Side-chain swaps in an antibody Fv against a ribbon-helix-helix protein

A site that mixes hydrocarbon side chains with acids, amides and exposed backbone poses a chemical problem: a binder has to cover the greasy parts while compensating the polar groups for the water they lose. The site here, formed by helices and an adjoining loop, belonged to a ribbon-helix-helix domain-containing protein from Alphaproteobacteria. All structures and binding outcomes below were computed, and none was checked by experiment.

Target sequence: MNVKRSLSLAGHRTSLALEPEFWTAAESLAGQRGQSLAAFVLDIDRTRGARNLASAVRVAVLADLTAPQRAVSSS

Starting antibody Fv: VH: QVQLVQSGAEVKKPGSSVKVSCKASGGSLDKHAVIWVRQAPGQGLEWMGRIVPVFGLTNYAQKFQGRVTITADKSTTTAYMELSSLRSEDTAVYYCARAENLSSYNGGGDWGQGTLVTVSS VL: DIQMTQSPSTLSASVGDRVTITCRASQSIYTNLAWYQQKPGKAPKLLIYKASTLQSGVPSRFSGSGSGTEFTLTISSLQPDDFATYYCQQSYLPEGTFGQGTKLEIK

Structure prediction before any mutation:
């Protein structure tokens, strides 16, 4: 069951519908990166090519949870 | 303050299965991975597997693939590890740990007390 | 599969000593390295993650360093509570391999 949310992506309002699990994961991953949810989704929007945004967000969440970790020291 | 409480010690015969529970109280598993680690008597730590409870997403060490099943029940905030076809080598203390976040592969600051599983004929 | 090798296997030291434990990975894990302390009959305790980040509540005499394939855990002034076994764990791949452990004993 999808939950619709409105986000401001680079000054444009975008409506995005995801399953509750994916909203929870996206918020958690954004927080781990020190980003707002909108900034996290914007990064995905910029690199998705022809893929629709909801699909791109789901794929990005999956990749983050299963890929080899790469430590990027931010301190 | 989250506390991970594991089920009690078990004595099993070779060829049987064991299912160890790991209940989180005072917190949740929604935004955390859970890992399972074992330690045979006098030996080091051995990583067994991981679950991301919010998705039921699992990873297993290849050594245990086909014998281990890790699950979670969100309604009771409990993770489970089931190991089948038990051998004497599976005698160990089994630990669960709640990772600091969804994507972490190491254990976090919250560990269960351990469950001794003894496999003997 | 990533192998983690700790050295030394056993270390004898006195209260007040500076001690260093080394962990080597069979391939680069960048900074994806955790250190744990374990006392007999107890669960492991996370000390350090991401090679150098101190876990909340861990005394500042513990520190971690390194990247790539070589990592160190340092205790700047050993306290009686620090006699335990120490493990490193790579967290680069989902199958988070542990080192074999270093037992720190009172001299």
């Amino acid at each position: 069951m999808n939950v619709k949310r409105s986000l401001s992506l680079a000054g444009h309002r975008t409506s995005l519908a995801l399953e509750p699990e994916f909203w929870t994961a996206a918020e958690s991953l954004a927080g781990q990166r020190g980003q707002s949810l909108a900034a996290f989704v914007l990064d995905i929007d910029r690199t998705r090519g022809a893929r629709n945004l909801a699909s791109a967000v789901r794929v990005a969440v999956l990749a983050d949870l299963t890929a080899p970790q790469r430590a990027v020291s931010s301190s | 303050q989250v506390q991970l409480v594991q089920s009690g010690a078990e004595v099993k015969k070779p060829g049987s299965s064991v299912k160890v529970s790991c209940k989180a109280s005072g917190g949740s598993l929604d935004k955390h991975a859970v890992i399972w680690v074992r330690q045979a008597p006098g030996q080091g730590l051995e990583w067994m597997g991981r679950i991301v409870p919010v998705f039921g997403l699992t990873n297993y060490a290849q050594k245990f693939q086909g014998r281990v099943t890790i699950t979670a029940d969100k309604s009771t905030t409990t993770a489970y590890m089931e190991l089948s076809s038990l051998r004497s080598e599976d005698t160990a203390v089994y630990y669960c740990a709640r990772a600091e976040n969804l994507s972490s592969y190491n254990g976090g600051g919250d560990w269960g007390q351990g469950t001794l599983v003894t496999v003997s004929s | 599969d990533i192998q983690m090798t700790q050295s030394p296997s056993t270390l004898s030291a006195s209260v007040g000593d500076r001690v260093t434990i080394t962990c080597r990975a069979s391939q680069s894990i960048y900074t994806n390295l955790a250190w744990y302390q374990q006392k007999p009959g107890k669960a492991p305790k996370l000390l350090i993650y991401k090679a150098s980040t101190l876990q909340s509540g861990v005394p500042s005499r513990f520190s971690g360093s390194g990247s790539g394939t070589e990592f160190t855990l340092t205790i700047s002034s050993l306290q009686p509570d620090d006699f335990a076994t120490y493990y490193c764990q790579q967290s680069y791949l989902p199958e988070g391999t542990f080192g074999q452990g270093t037992k720190l004993e009172i001299k």

Numbering is sequential along each chain and follows no antibody scheme. Each mutant was made from, and compared with, the running best, which at first was the starting design.

The heavy-chain Val54Lys swap was predicted to compromise affinity severely. In CDR-H2, the valine had rested against target Glu21, whereas the mutant could not be placed reliably on the target. A lysine beside a glutamate might seem attractive, but the position may have suited a compact side chain better than a long, charged one.

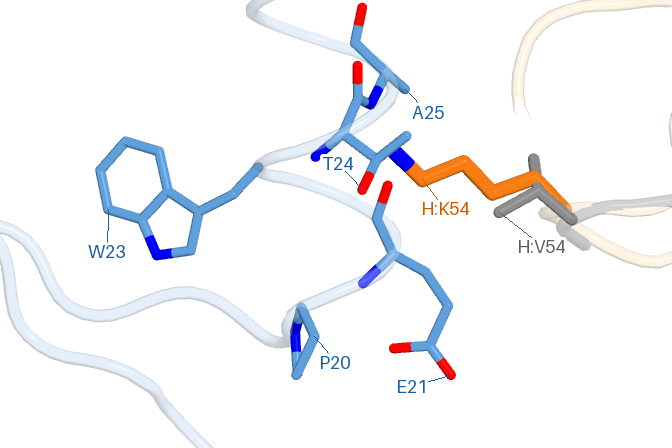
Heavy-chain Val54Lys overlaid on the earlier pose near target Glu21 and Thr24, with the old side chain gray, the new one orange and target residues blue. Here and below, any dashes link polar atoms that lie close in one sampled model; the description keeps to bonds found in a majority of the models.

The heavy-chain Phe55Tyr mutant was modelled as a far worse binder than the running best. This CDR-H2 phenylalanine had lain against target Glu21, Phe22, Ala25, Val61 and Leu65, a mostly nonpolar patch. Tyrosine gave no dependable pose, plausibly because its hydroxyl would have been buried without room or a hydrogen-bond partner.

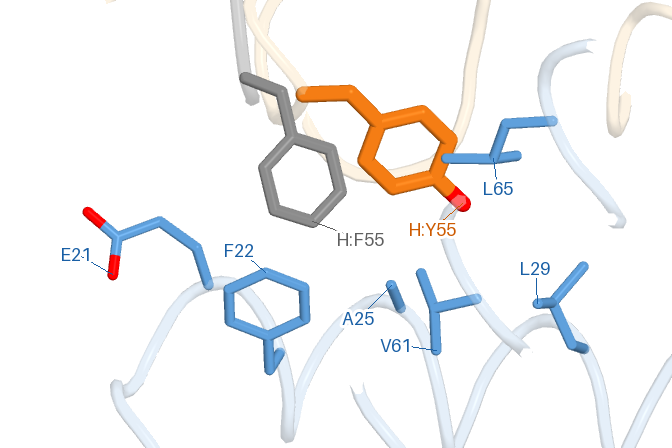
Heavy-chain Phe55Tyr overlaid on the earlier pose, with target Phe22, Ala25, Val61 and Leu65.

For heavy-chain Arg50Lys, Leu57Pro, Leu102Tyr and Tyr105Trp together, the prediction was greatly impaired binding. In CDR-H2, Arg50 had hydrogen-bonded to the backbone of target Leu65, and Leu57 had covered target Leu65 and Thr66. In CDR-H3, Leu102 had met target Ala25 and Ser28, while Tyr105 had bonded to the target backbone from Leu65 to Ala67. No convincing complex emerged, and the loss could not be assigned to any one swap.

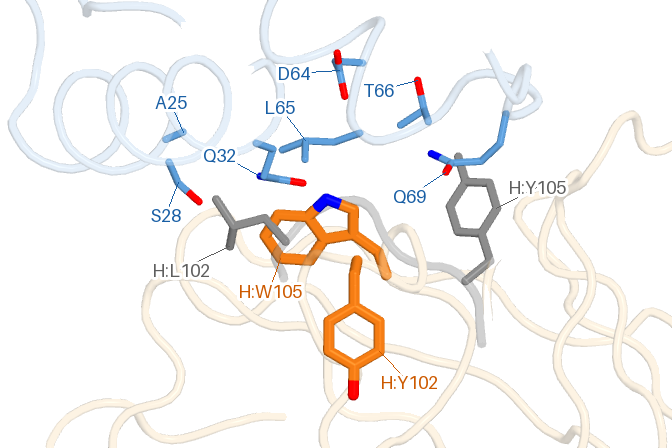
Heavy-chain Tyr105Trp and Leu102Tyr overlaid on the earlier pose, with target Ala25, Ser28, Leu65 and Gln69.

The heavy-chain Leu102His mutant lost predicted affinity. Leucine had fitted against the small side chains of target Ala25 and Ser28, and the histidine's placement was uncertain. A flat, polar ring probably matched this helical surface less well than a pliable hydrocarbon did.

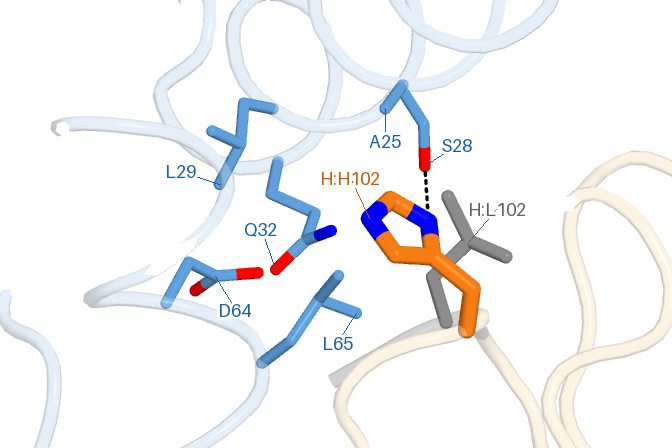
Heavy-chain Leu102His beside target Ala25, Ser28 and Leu29.

The heavy-chain Leu57Lys swap sharply reduced computed affinity. The leucine's contacts with target Leu65 and Thr66 gave way to an ill-defined complex. Lysine would have brought a charge to a spot where neither of those residues could neutralize it, a likely cost of the swap.

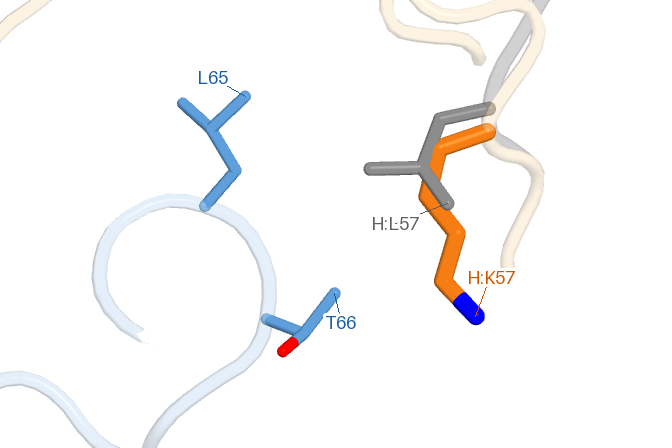
Heavy-chain Leu57Lys overlaid on the earlier pose, with target Leu65 and Thr66.

The heavy-chain Val54Phe mutant was a worse predicted binder than the running best. The ring kept valine's contact with target Glu21 and also reached Thr24. However, heavy-chain Phe55 lost touch with target Val61, and heavy-chain Leu102 with target Ser28. The added bulk seemed to gain a local contact at the expense of the fit elsewhere.

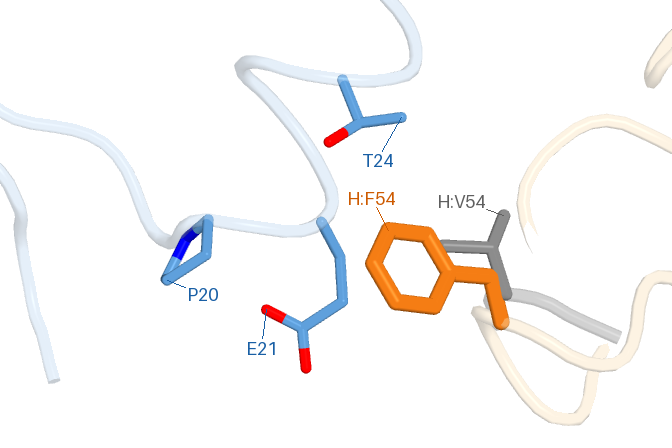
Heavy-chain Val54Phe beside target Pro20, Glu21 and Thr24.

For heavy-chain Ser103Asn, the model indicated improved binding. This CDR-H3 serine had hydrogen-bonded to target Gln32 and, through the backbone, to Gln69. Asparagine gave up the Gln69 bond but kept the one to Gln32, added another to target Asp64, and settled against target Leu29 and Leu65. Its longer side chain apparently reached the leucines while keeping its amide paired. This mutant became the running best.

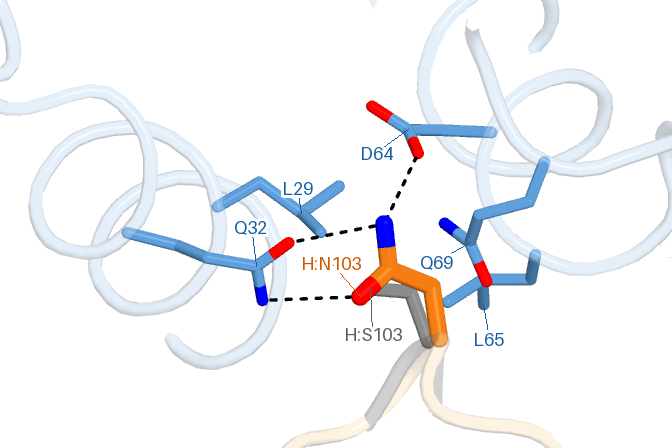
Heavy-chain Ser103Asn among target Leu29, Gln32, Asp64, Leu65 and Gln69.

The mutant carrying heavy-chain Val54Arg, Asn103His, Ser104Glu and Tyr105Thr lost much of its predicted affinity. It replaced the valine on target Glu21, the asparagine linking target Gln32 and Asp64, and the tyrosine along target Ala67 and Gln69. Only the serine had lacked a consistent contact. With no trustworthy pose, the effects of the new charges and shapes could not be separated.

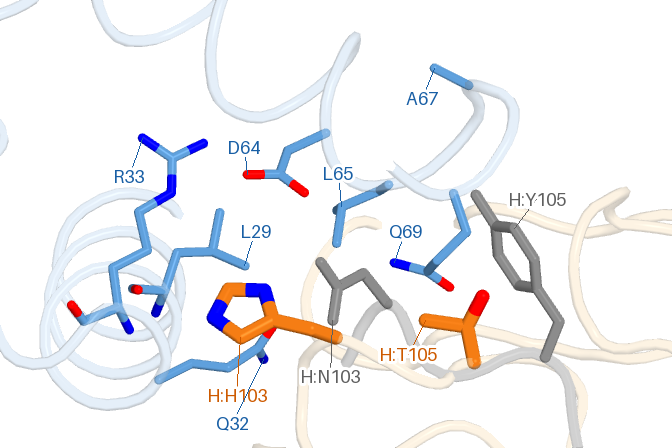
Heavy-chain Asn103His and Tyr105Thr overlaid on the earlier pose, with target Gln32, Asp64, Ala67 and Gln69.

The heavy-chain Asn103Leu swap badly compromised modelled affinity. Leucine might have been expected to suit target Leu29 and Leu65, but its side chain could not reproduce asparagine's hydrogen bonds to target Gln32 and Asp64. The mutant found no settled binding mode, suggesting that this partly polar spot needed a hydrogen-bonding partner.

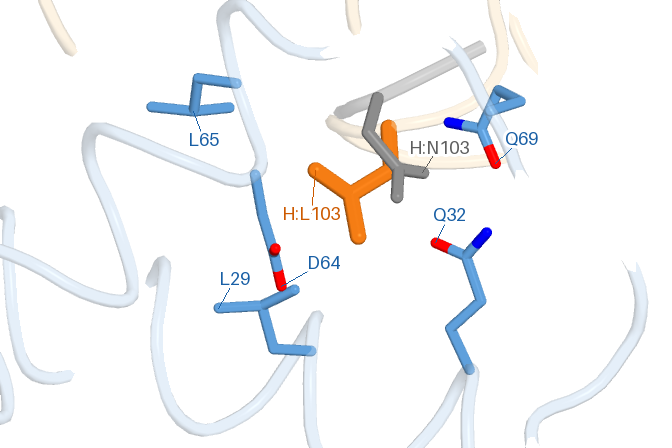
Heavy-chain Asn103Leu among target Leu29, Gln32, Asp64 and Leu65.

With heavy-chain Phe55Ala and Tyr105Trp plus light-chain Tyr30Ser and Leu93Gly, the Fv was a far worse predicted binder than the running best. Light-chain Tyr30 in CDR-L1 had touched target Ala71, and light-chain Leu93 in CDR-L3 had touched target Pro68. Trimming these and the phenylalanine removed much nonpolar surface, while tryptophan lacked tyrosine's hydroxyl for bonding to the target backbone. Any of these changes could have contributed, and the new contacts were unresolved.

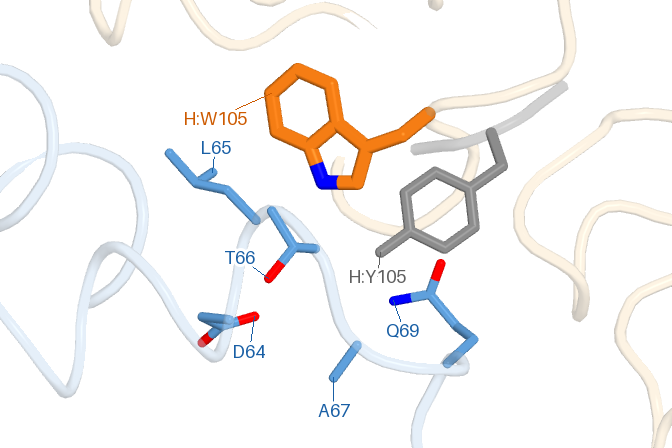
Heavy-chain Tyr105Trp overlaid on the earlier pose, with target Leu65, Ala67 and Gln69.

For light-chain Thr31Phe, the computed result was impaired binding. Threonine and phenylalanine at this CDR-L1 position both merely grazed target Val72, so the contacts did not explain the decline.

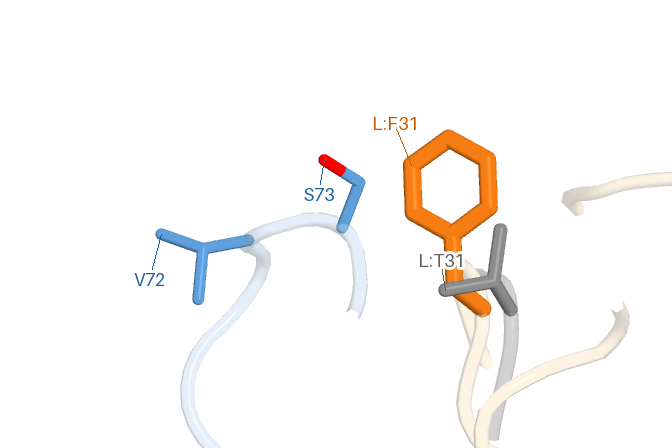
Light-chain Thr31Phe beside target Val72 and Ser73.

The mutant with heavy-chain Phe55Ile and Asn103Ile and light-chain Asn32Ala and Tyr92Asp suffered a large loss of predicted affinity. Light-chain Asn32 had leaned on target Gln69, and light-chain Tyr92 had covered target Pro68 and Gln69 while pairing backbone to backbone with the latter. The swaps shrank both side chains, introduced a charge, and removed the heavy-chain ring from the patch around target Phe22. Like leucine, isoleucine at heavy-chain position 103 had no polar group to offer target Gln32 or Asp64. That was a plausible contributor, but the complex was too uncertain to single out a cause.

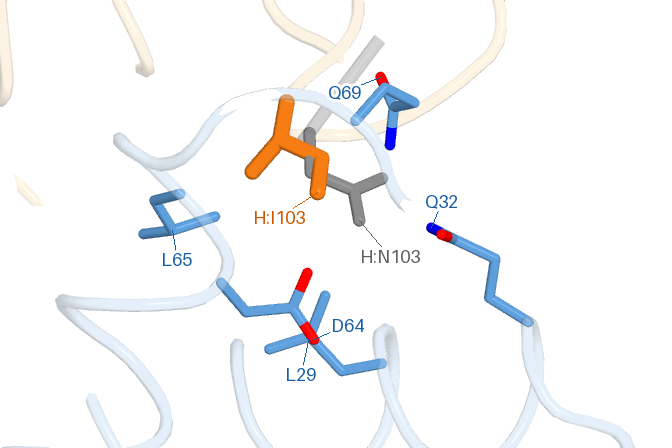
Heavy-chain Asn103Ile overlaid on the earlier pose, with target Leu29, Gln32, Asp64 and Leu65.

Combining heavy-chain Arg50Tyr and Tyr105Leu with light-chain Thr31Val and Pro94Arg compromised affinity in the model. Both heavy-chain positions forfeited their hydrogen bonds to the target backbone and made no lasting contact, while light-chain Val31 only brushed target Ala71. In CDR-L3, where proline had skimmed target Thr66, the arginine lay against target Leu65 and Thr66 and bonded to the backbone of Asp64, Leu65 and Ala67. Elsewhere, heavy-chain Lys31 gained a salt bridge to target Glu27, and heavy-chain Asn103 came away from target Leu65. The new polar contacts apparently did not repay the combined losses.

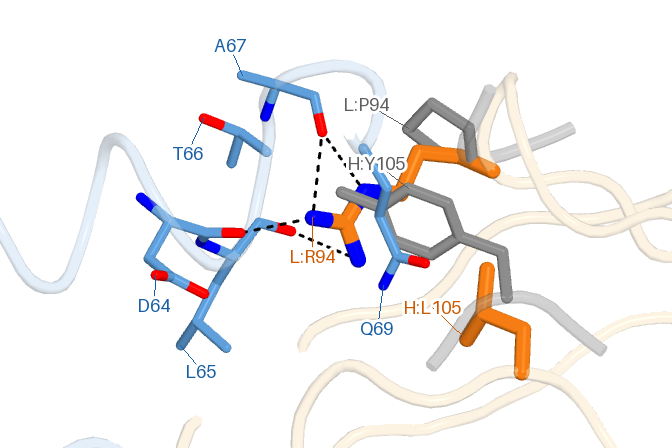
Light-chain Pro94Arg and heavy-chain Tyr105Leu beside target Asp64, Leu65, Thr66 and Ala67.

With heavy-chain Phe55Ile, Leu57Ile, Asn103Thr and Tyr105Ser, the Fv was a better predicted binder than the running best. Heavy-chain Ile55 kept all of phenylalanine's contacts except target Val61, and Ile57 reached target Leu62 as well as Leu65 and Thr66. The threonine stayed on target Leu65 and hydrogen-bonded to Gln32 and Gln69, letting go of Leu29 and Asp64. The serine retained none of tyrosine's contacts, and heavy-chain Lys31 left target Thr24. Meanwhile, heavy-chain Val52 met target Leu65, and heavy-chain Leu102 reached target Leu29 and bonded through its own backbone to target Gln32. Smaller side chains may have let the loops seat more snugly on the helices, though no single swap could be credited. All four were carried forward in the new running best.

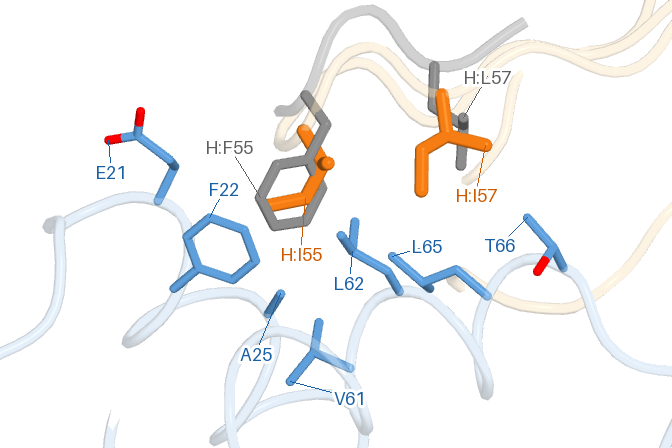
Heavy-chain Phe55Ile and Leu57Ile beside target Phe22, Ala25, Leu62, Leu65 and Thr66.

For heavy-chain Asn101Leu, the model gave severely impaired binding. This CDR-H3 asparagine had lain against target Gln32, and the mutant had no credible placement. An amide may have suited that polar neighbor better or helped to shape the loop, but it had made no hydrogen bond to the target, and its contact alone did not explain so large a loss.

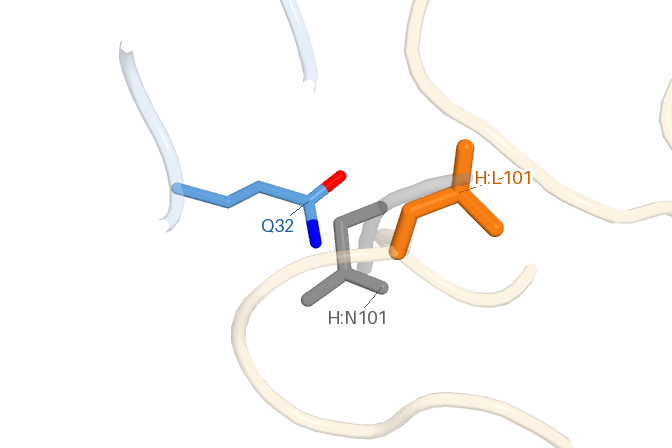
Heavy-chain Asn101Leu overlaid on the earlier pose, with target Gln32.

The best design overall differed from the start by heavy-chain Phe55Ile, Leu57Ile, Ser103Thr and Tyr105Ser. It was predicted to bind far better than the starting Fv, although confidence in its modelled interface was only moderate.

Final antibody Fv: VH: QVQLVQSGAEVKKPGSSVKVSCKASGGSLDKHAVIWVRQAPGQGLEWMGRIVPVIGITNYAQKFQGRVTITADKSTTTAYMELSSLRSEDTAVYYCARAENLTSSNGGGDWGQGTLVTVSS VL: DIQMTQSPSTLSASVGDRVTITCRASQSIYTNLAWYQQKPGKAPKLLIYKASTLQSGVPSRFSGSGSGTEFTLTISSLQPDDFATYYCQQSYLPEGTFGQGTKLEIK

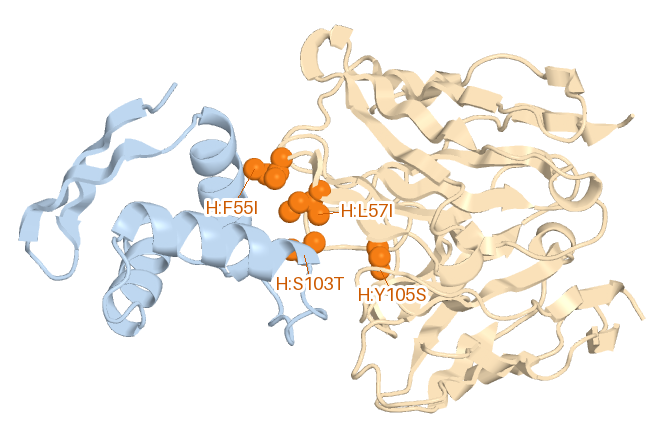
The whole final complex, with the target pale blue, the binder pale orange and the side chains that differ from the start as orange spheres.

The predictions favored branched hydrocarbon side chains over the helical patch around target Ala25 and Leu65, supplied by heavy-chain Val52, Ile55, Ile57 and Leu102, with a compact Val54 beside target Glu21. At heavy-chain position 103 they favored a small polar residue, asparagine or threonine, able to bond to target Gln32 while touching Leu65. Heavy-chain Arg50 held the backbone of target Leu65, and light-chain Asn32, Tyr92 and Leu93 covered the target loop at Pro68 and Gln69. Heavy-chain Tyr105, despite its hydrogen bonds, was dispensable in the final combination. On the heavy chain, the predictions argued against lysine at 54 or 57, phenylalanine at 54, polar rings at 55 or 102, and leucine at 101 or 103; on the light chain, they argued against phenylalanine at 31. Overall, they favored close-fitting aliphatic groups on the nonpolar patch, with small polar side chains kept beside target Gln32.